# Shaping a nanobody against the flagellar protein FliS

Target, FliS from Planctomycetota (possibly one domain of the protein): MSQLGIYRKQSLSGGWTRIEMLVQIYDRAIASLDICCDALANGDNSLFSRHLIISQKAIVALHAGLKPEEDEVAYNVARLLHFVVVSIGEGRFADASRILKQLRSGFAAIIEEANQLEREGKIPAMASHDSYQSTA

Starting nanobody: QVQLVESGGGLVQPGGSLRLSCAASGSILIFSSVGWYRQAPGEQRESVASMKLDGDANYADSVKGRFTISRDNAKNTVALQMNSLKPEDTAVYYCHASVNFRGIKAEYWGQGTQVTVSS

The two are predicted to dock like this:
């Protein structure tokens, strides 16, 4: 790891940046949905129920952190998260996971840009205090 | 980092057709705009077609009725169907995407693909 790379991680040492936190919440939802699929295949109802709740809580947190009135992307993400919730309720866990993975990949792809803007003070908080604080 | 990779360019006779494709390394669902630009030798890069997140498409006057932009969110691709090609359409075509999300404002460009319309 380069000296600059080490410095950047330390500069974000309050944990991770706002965009990195967002991606972590997507990862949590996806991981728990995948566990739900495995638990169903194995007949492990306790594991299924626990991870269903974990995934739904993570998705609620992702949705609560959006302000759809502020930009068209936030509106579209909120609409897709609603579709994810509907898909889970209909037992379509693979569809739900696929959509979350798509969103996750989009946000992950812009992490370096977002981190640079946050480091330079050029972005305001990314929904930011509301999203970050509401995911607890 | 977002990467955009164009394909489908080549040599075609006047009146012919080509389909350009742009593959994104991440989901295109988070782009506020996707589109195609072109640059002929000695010219400034110009917008050819663009599509907003809601599906609203815009075209340069010189290509209206001949070119169609489309997107496939499942495959993370943007396409440009080019019909009735003219020598004046000869250029390097670039895929373009923009993000405008909660203070993040960035633009991404592909490397370009050559389209040559010549008899």
């Amino acid at each position: 790891m380069s000296q600059l790379g080490i410095y950047r991680k330390q500069s974000l040492s309050g944990g991770w940046t706002r965009i990195e936190m967002l991606v972590q919440i997507y990862d949590r939802a996806i991981a728990s949905l995948d566990i739900c699929c495995d638990a169903l295949a194995n007949g492990d109802n306790s594991l299924f129920s626990r991870h269903l709740i974990i995934s739904q809580k993570a998705i609620v947190a992702l949705h609560a952190g959006l302000k759809p009135e502020e930009d068209e992307v936030a509106y579209n993400v909120a609409r897709l998260l609603h579709f994810v919730v509907v898909s889970i309720g209909e037992g379509r866990f693979a569809d739900a996971s696929r959509i979350l993975k798509q969103l996750r990949s989009g946000f992950a792809a812009i992490i370096e840009e977002a981190n640079q803007l946050e480091r330079e003070g050029k972005i305001p908080a990314m929904a930011s205090h509301d999203s970050y604080q509401s995911t607890a | 980092q977002v990467q955009l990779v164009e394909s489908g360019g080549g040599l075609v006779q006047p009146g012919g057709s080509l389909r350009l494709s742009c593959a994104a390394s991440g989901s295109i669902l988070i782009f506020s705009s996707v589109g195609w630009y072109r640059q002929a030798p000695g010219e400034q890069r110009e917008s050819v077609a663009s599509m907003k997140l809601d599906g609203d498409a815009n075209y340069a006057d010189s290509v209206k009725g001949r070119f169609t932009i489309s997107r496939d969110n499942a495959k993370n691709t943007v396409a440009l169907q080019m019909n009735s090609l003219k020598p004046e359409d000869t250029a390097v075509y670039y895929c373009h995407a923009s993000v405008n999300f909660r203070g993040i404002k960035a633009e991404y460009w592909g490397q370009g693909t050559q389209v040559t319309v010549s008899s």

The site was largely helical. In the starting complex, the binder's first loop, CDR1, lay against target Leu80, Gln102, Leu103, Gly106 and Phe107. CDR2 met target Glu72, Val73 and Asn76, while CDR3 reached from target Asp71 across to Ile110, Glu113 and Leu117.

Residues are numbered sequentially along each chain, not by an antibody scheme. All structures and effects on binding described here were computed by a prediction model, not measured in a laboratory.

## 1. Phe31→Leu

With Phe31→Leu in CDR1, predicted affinity rose above that of the starting design. The phenylalanine had found no stable partner, whereas leucine settled against target Gly106, Phe107 and Ile110. The binder also shifted, bringing its Ile30 onto target Leu80 and Gln102 at the cost of hydrogen bonds made by its Val2 and Ser27.

Glycine leaves a shallow hollow on a helix, and leucine probably suited the one at target Gly106 better than a rigid ring did. This mutant became the current lead.

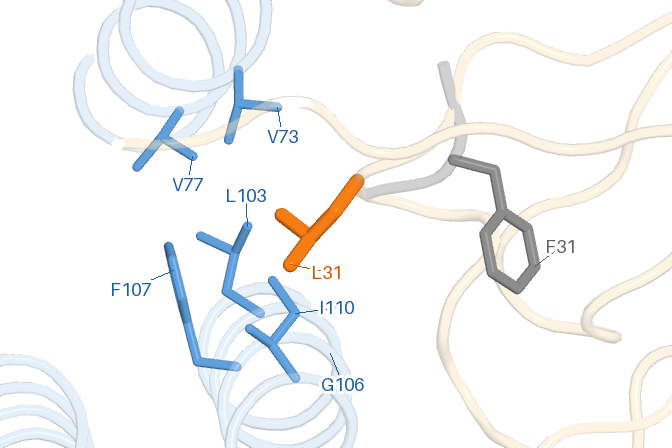
Phe31→Leu, with the old side chain in gray, the new one in orange and target residues, including Gly106, Phe107 and Ile110, in blue. The close-ups each come from a single predicted structure, whose polar contacts are dashed; the discussion ignores those that don't recur across predictions.

## 2. Leu53→Gln/Lys105→Phe

The mutant Leu53→Gln/Lys105→Phe was a poorer predicted binder than the current lead. In CDR2, Leu53 had rested against target Glu72, Val73 and Asn76, with a backbone hydrogen bond to Glu72. Glutamine kept only the Asn76 contact, and binder Ser33 lost its hydrogen bond to target Glu72.

CDR3 position 105 merely grazed target Leu117 with either side chain. The loss of leucine's nonpolar packing was therefore the likelier cause, though neither edit was tested alone.

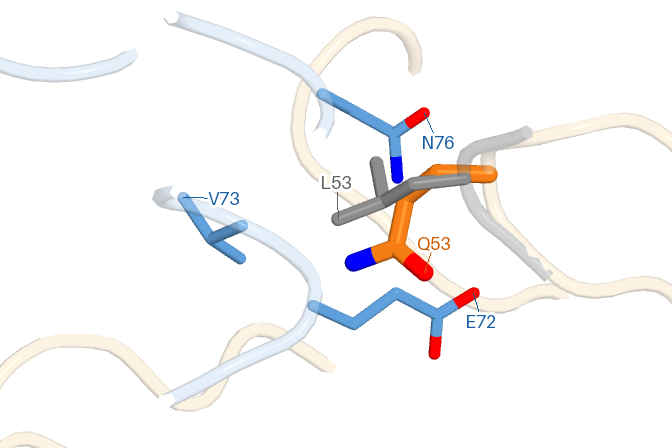
Leu53→Gln beside target Glu72, Val73 and Asn76.

## 3. Ile30→Thr

Ile30→Thr, in CDR1, was predicted to diminish binding. Isoleucine had nestled among target Leu80, Gln102 and Leu103, while threonine only brushed Asn76, Gln102 and Leu103. Both side chains branch at the beta carbon, but threonine is shorter and carries a hydroxyl group. It probably offered too little hydrocarbon to cover the target's leucines.

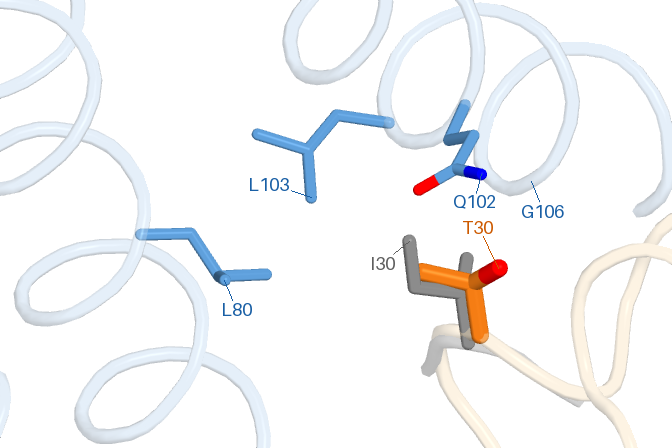
Ile30→Thr with target Leu80, Gln102 and Leu103.

## 4. Leu31→Met/Ser32→Gly/Ala106→Gly

Predicted affinity fell with Leu31→Met/Ser32→Gly/Ala106→Gly. Methionine retained leucine's contacts with target Gly106, Phe107 and Ile110 and added Val73, while binder Ile30 gained a backbone hydrogen bond to target Asn76. Binder positions 32 in CDR1 and 106 in CDR3 had at most faint contact before or after.

The contacts did not explain the decline. Methionine and glycine are both flexible, so the loops may have become more costly to hold in a bound shape.

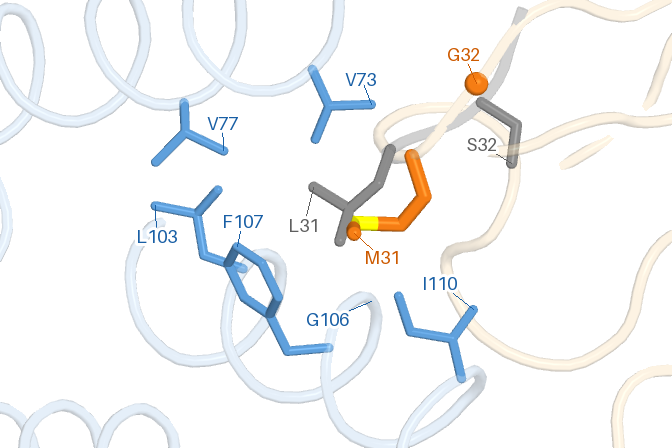
Leu31→Met/Ser32→Gly near target Val73, Gly106, Phe107 and Ile110.

## 5. Ile30→Leu/Leu53→Phe

Combining Ile30→Leu/Leu53→Phe gave a poorer predicted binder. Binder Leu30 still met target Leu80 and Gln102 and gained a backbone hydrogen bond to Asn76, but it let go of Leu103. Binder Phe53 covered the same residues as leucine had, yet the hydrogen bonds to target Glu72 from its backbone and from binder Ser33 disappeared.

An unfavorable approach of binder Asp54 to target Glu72 also vanished, evidently without compensating. Since both edits preserved hydrophobic character, shape probably mattered at one or both positions.

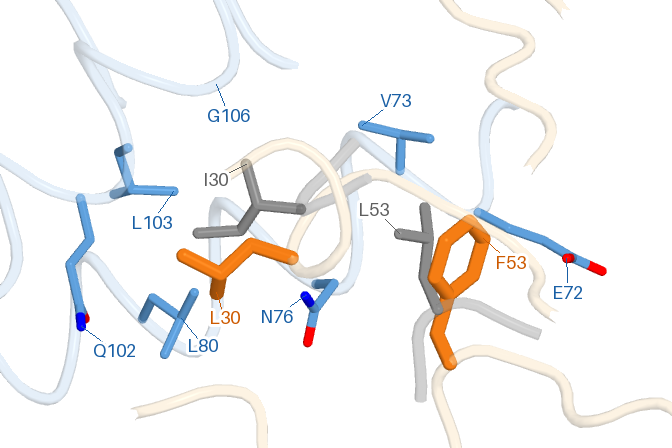
Ile30→Leu/Leu53→Phe with target Glu72, Val73, Asn76, Leu80, Gln102 and Leu103.

## 6. Lys52→Arg/Ala106→Leu

Lys52→Arg/Ala106→Leu was predicted to boost binding. In CDR2, Lys52 had simply leaned on target Glu72, and arginine formed a salt bridge with it. In CDR3, Ala106 had scarcely reached target Glu113, whereas leucine lay against both Ile110 and Glu113, although binder Val99 drew back from target Ile110.

Arginine's broad guanidinium group pairs well with a carboxylate, and leucine can cover nonpolar surface beyond alanine's reach. Either or both could have supplied the gain. The mutant became the current lead.

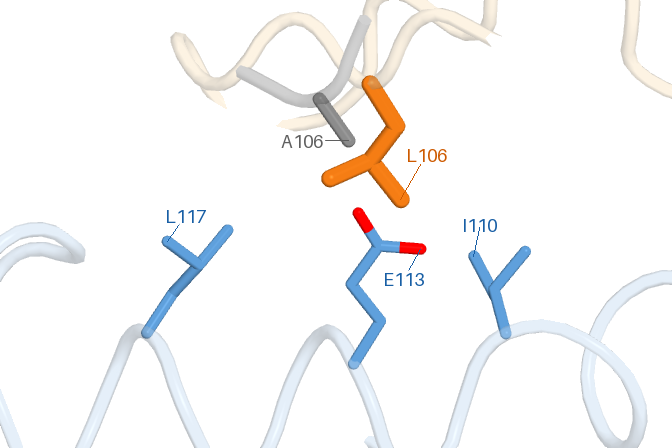
Ala106→Leu beside target Ile110, Glu113 and Leu117.

## 7. Asp56→Ser/Val99→Ile/Arg102→Asp

Predicted affinity rose with Asp56→Ser/Val99→Ile/Arg102→Asp. In CDR3, Arg102 had placed a positive charge near target Arg18. Aspartate replaced that pairing with a salt bridge and preserved the backbone hydrogen bond to target Asp71.

CDR2 position 56 had no lasting contact in either form, and CDR3 position 99 remained only lightly engaged with target Ile110. Turning repulsion into attraction was the most plausible explanation, but it was not isolated. All three edits were carried into the current lead.

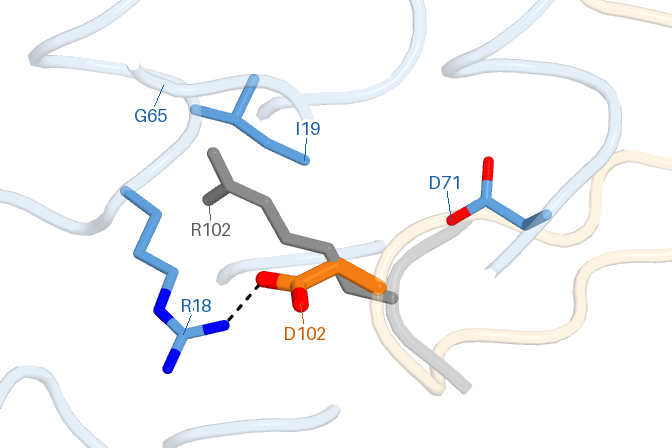
Arg102→Asp near target Arg18, Ile19 and Asp71.

## 8. Leu31→Phe

The reversion Leu31→Phe made a poorer predicted binder. Leucine's contacts with target Gly106 and Phe107 gave way to a glancing touch on Val73, and binder Ile30 slipped off target Leu80 and Gln102. Hydrogen bonds seen in the starting design returned at binder Val2, Ser27 and Leu29. As in mutant 1, close packing by CDR1 appeared to be worth more than those bonds.

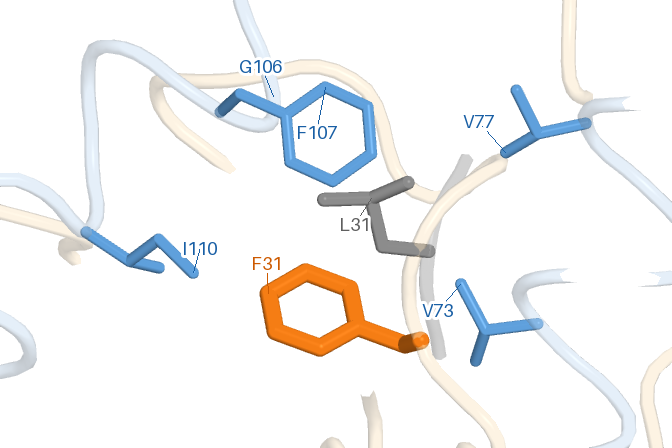
Leu31→Phe with target Val73, Gly106 and Phe107.

## 9. Leu31→Met/Arg52→Lys

With Leu31→Met/Arg52→Lys, predicted affinity fell. Methionine left target Gly106 and Phe107 and only skimmed Ile110, while lysine met target Glu72 more loosely than arginine had. Binder Ile30 also lost its seat on target Leu80, Gln102 and Leu103.

New hydrogen bonds from binder Gln1, Ser27 and Leu29 did not make up the difference. The pattern suggested disturbed CDR1 packing, although the CDR2 edit may have contributed.

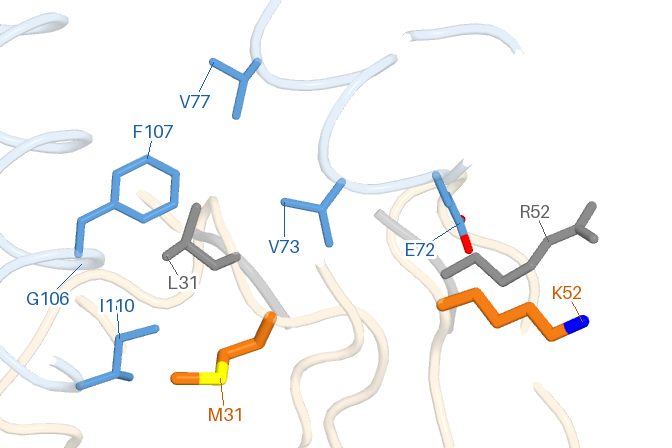
Leu31→Met/Arg52→Lys alongside target Glu72, Gly106, Phe107 and Ile110.

## 10. Ile30→Thr/Asn100→Gly

Ile30→Thr/Asn100→Gly was predicted to diminish binding greatly. Threonine again reduced the snug fit against target Leu80, Gln102 and Leu103 to marginal contact. CDR3 position 100 stayed at the fringe of target Asp71 and Val73.

The fall exceeded that for Ile30→Thr alone, for no reason evident in the contacts. Glycine may have loosened CDR3, but the two mutants were also built on different leads.

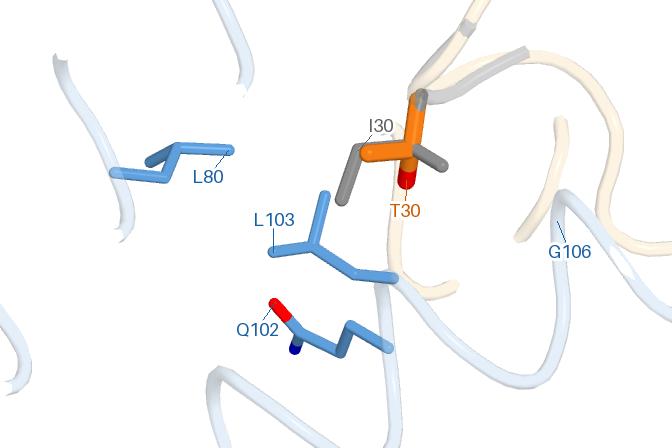
Ile30→Thr facing target Leu80, Gln102, Leu103 and Gly106.

## 11. Tyr108→Arg

The CDR3 edit Tyr108→Arg lowered predicted affinity. Tyrosine had both lain against target Glu113 and hydrogen-bonded to it. Arginine exchanged these interactions for a salt bridge to the same residue. Charged groups must shed water to pair, so a salt bridge can bring little net benefit, and here it apparently did not replace the ring and its hydroxyl.

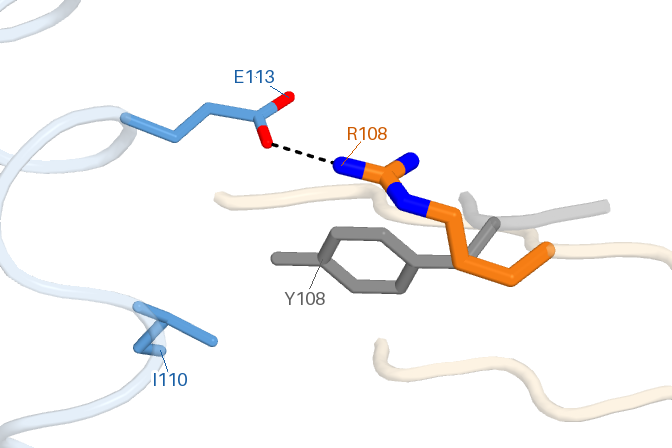
Tyr108→Arg beside target Ile110 and Glu113.

## 12. Leu53→Ile/Asp54→Gly/Leu106→Arg

The mutant Leu53→Ile/Asp54→Gly/Leu106→Arg was a far poorer predicted binder. In CDR2, isoleucine kept leucine's packing partners and glycine removed a negative charge near target Glu72. However, that glutamate lost its hydrogen bonds to binder Ser33 and the backbone of position 53.

In CDR3, Arg106 formed a salt bridge with target Glu113 but gave up leucine's contact with Ile110. The lost hydrogen bonds and nonpolar cover probably outweighed the better charge matching, though each edit's share remained unknown.

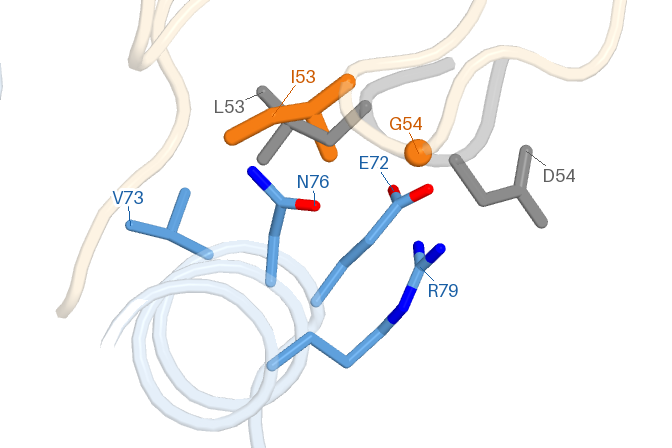
Leu53→Ile/Asp54→Gly near target Glu72, Val73, Asn76 and Arg79.

## 13. Ser32→Gly/Arg52→Lys/Leu106→Gly

Predicted affinity fell sharply with Ser32→Gly/Arg52→Lys/Leu106→Gly. Without a side chain, binder position 106 no longer reached target Ile110 or Glu113. Binder Lys52 hardly met target Glu72, which also lost its bond to binder Ser33. Binder position 32 stayed out of contact, and Ser27 gained a hydrogen bond to target Ser105.

Both side chains introduced in mutant 6 were removed together, so the result supported their joint value without separating them.

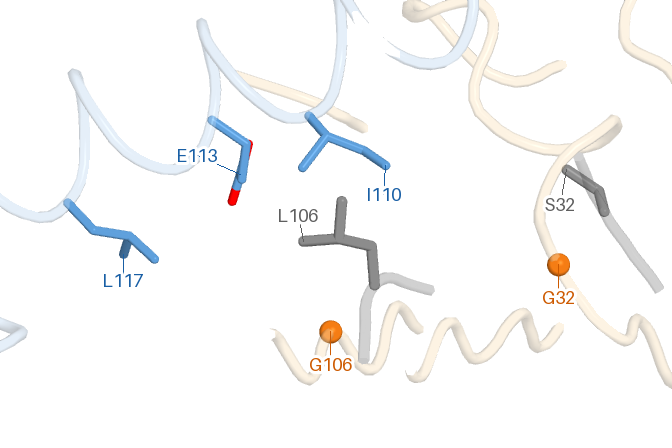
Leu106→Gly/Ser32→Gly, shown with target Ile110, Glu113 and Leu117.

## 14. Ile104→Leu/Tyr108→Lys

Ile104→Leu/Tyr108→Lys, both in CDR3, produced a poorer predicted binder. Position 104 moved from target Ile123 to Ala114. Lysine stayed against target Glu113, with a salt bridge in place of tyrosine's hydrogen bond.

Binder Val2, Ile28 and Ile99 all gained interactions, so the contacts gave no clear account of the decline. It was consistent with mutant 11, in which a positive charge had also been no substitute for tyrosine.

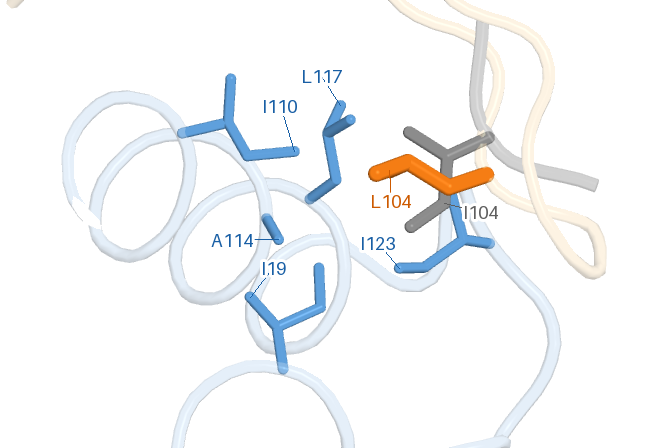
Ile104→Leu among target Ala114, Leu117 and Ile123.

## 15. Leu31→Asn/Gly103→Tyr/Tyr108→Ser

Leu31→Asn/Gly103→Tyr/Tyr108→Ser was predicted to diminish binding markedly. Asparagine met target Val73 instead of Gly106 and Phe107, and binder Ile30 came off target Leu80. Serine retained none of tyrosine's hold on target Glu113.

In CDR3, the new Tyr103 spread over target Leu117 and Ile123, where glycine had only grazed the latter. Any benefit there was probably overwhelmed by the losses at binder positions 31 and 108.

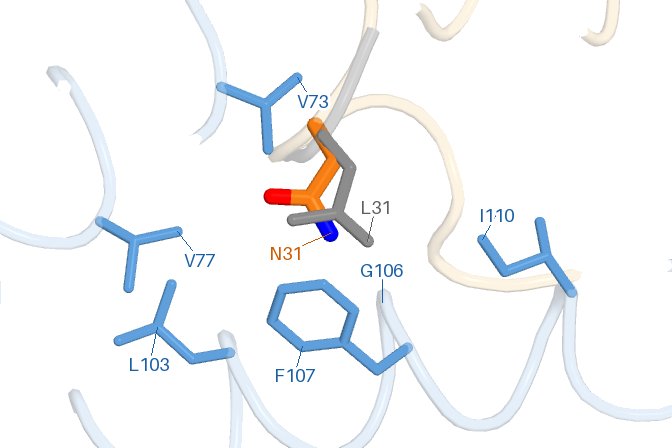
Leu31→Asn near target Val73, Gly106 and Phe107.

## 16. Leu31→Tyr

With Leu31→Tyr, predicted affinity fell steeply. Tyrosine kept the contacts with target Gly106 and Phe107, added Val73, Val77 and Leu103, and hydrogen-bonded to the Leu103 backbone. Meanwhile, binder Ile30 lost target Leu80 and Gln102, and binder Ser33 lost its bond to target Glu72. The bulky ring seemed to gain its own contacts at its neighbors' expense, and burying its hydroxyl may have added a cost.

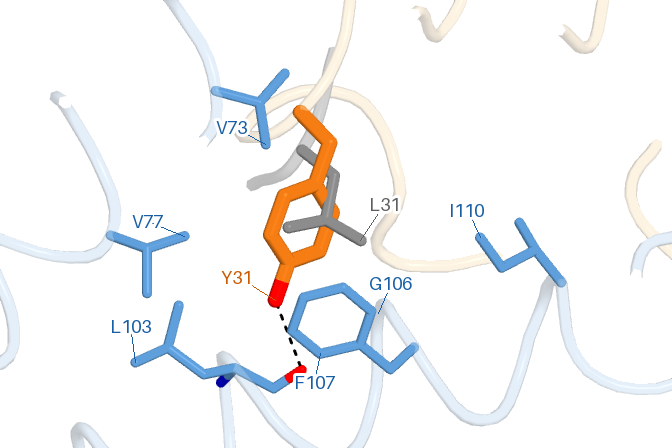
Leu31→Tyr among target Val73, Val77, Leu103, Gly106 and Phe107.

## The final design and what the predictions favor

Mutant 7 was the best design overall, carrying Phe31→Leu/Lys52→Arg/Asp56→Ser/Val99→Ile/Arg102→Asp/Ala106→Leu. It was a far better predicted binder than the starting nanobody, and its interface was modelled with confidence.

Final sequence: QVQLVESGGGLVQPGGSLRLSCAASGSILILSSVGWYRQAPGEQRESVASMRLDGSANYADSVKGRFTISRDNAKNTVALQMNSLKPEDTAVYYCHASINFDGIKLEYWGQGTQVTVSS

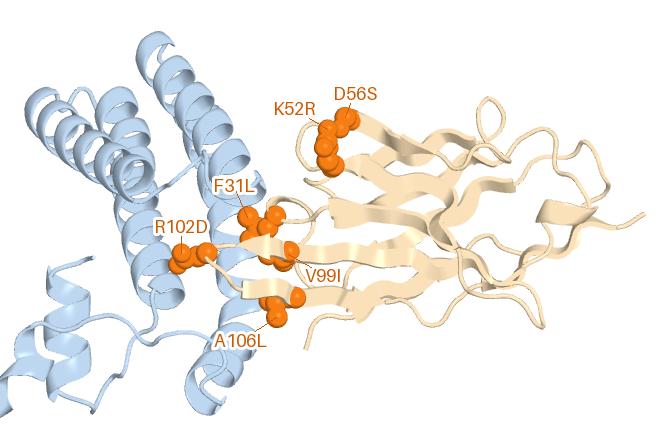
The whole final complex, with the target in pale blue, the binder in pale orange and the side chains that differ from the start as orange spheres.

The predictions favor well-fitted aliphatic side chains in all three loops. In CDR1, that means isoleucine at 30 against target Leu80, Gln102 and Leu103, and leucine at 31 over target Gly106 and Phe107. Single edits supported both choices. Combined edits pointed to leucine at binder position 53, against target Glu72, Val73 and Asn76, and at binder position 106, against target Ile110 and Glu113. Binder Phe101, which lay on target Val73 and Phe107, was never varied.

Around this core, the predictions favor binder Tyr108 for target Glu113. Less certainly, they favor binder Asp102 opposite target Arg18, and binder Arg52 beside target Glu72, although the latter pair remained in contact without a salt bridge in the final model. The hydrogen bonds to that glutamate from binder Ser33 and the Leu53 backbone also appear worth preserving.

The predictions disfavor phenylalanine or tyrosine at binder position 31, threonine at 30, and trading existing contacts at 106 or 108 for a salt bridge to target Glu113. Mutants with methionine or asparagine at binder position 31, or with new loop glycines, were also poorer predicted binders, though always alongside other edits. Above all, the predictions favor a side chain that fits its own patch while leaving its neighbors' contacts intact.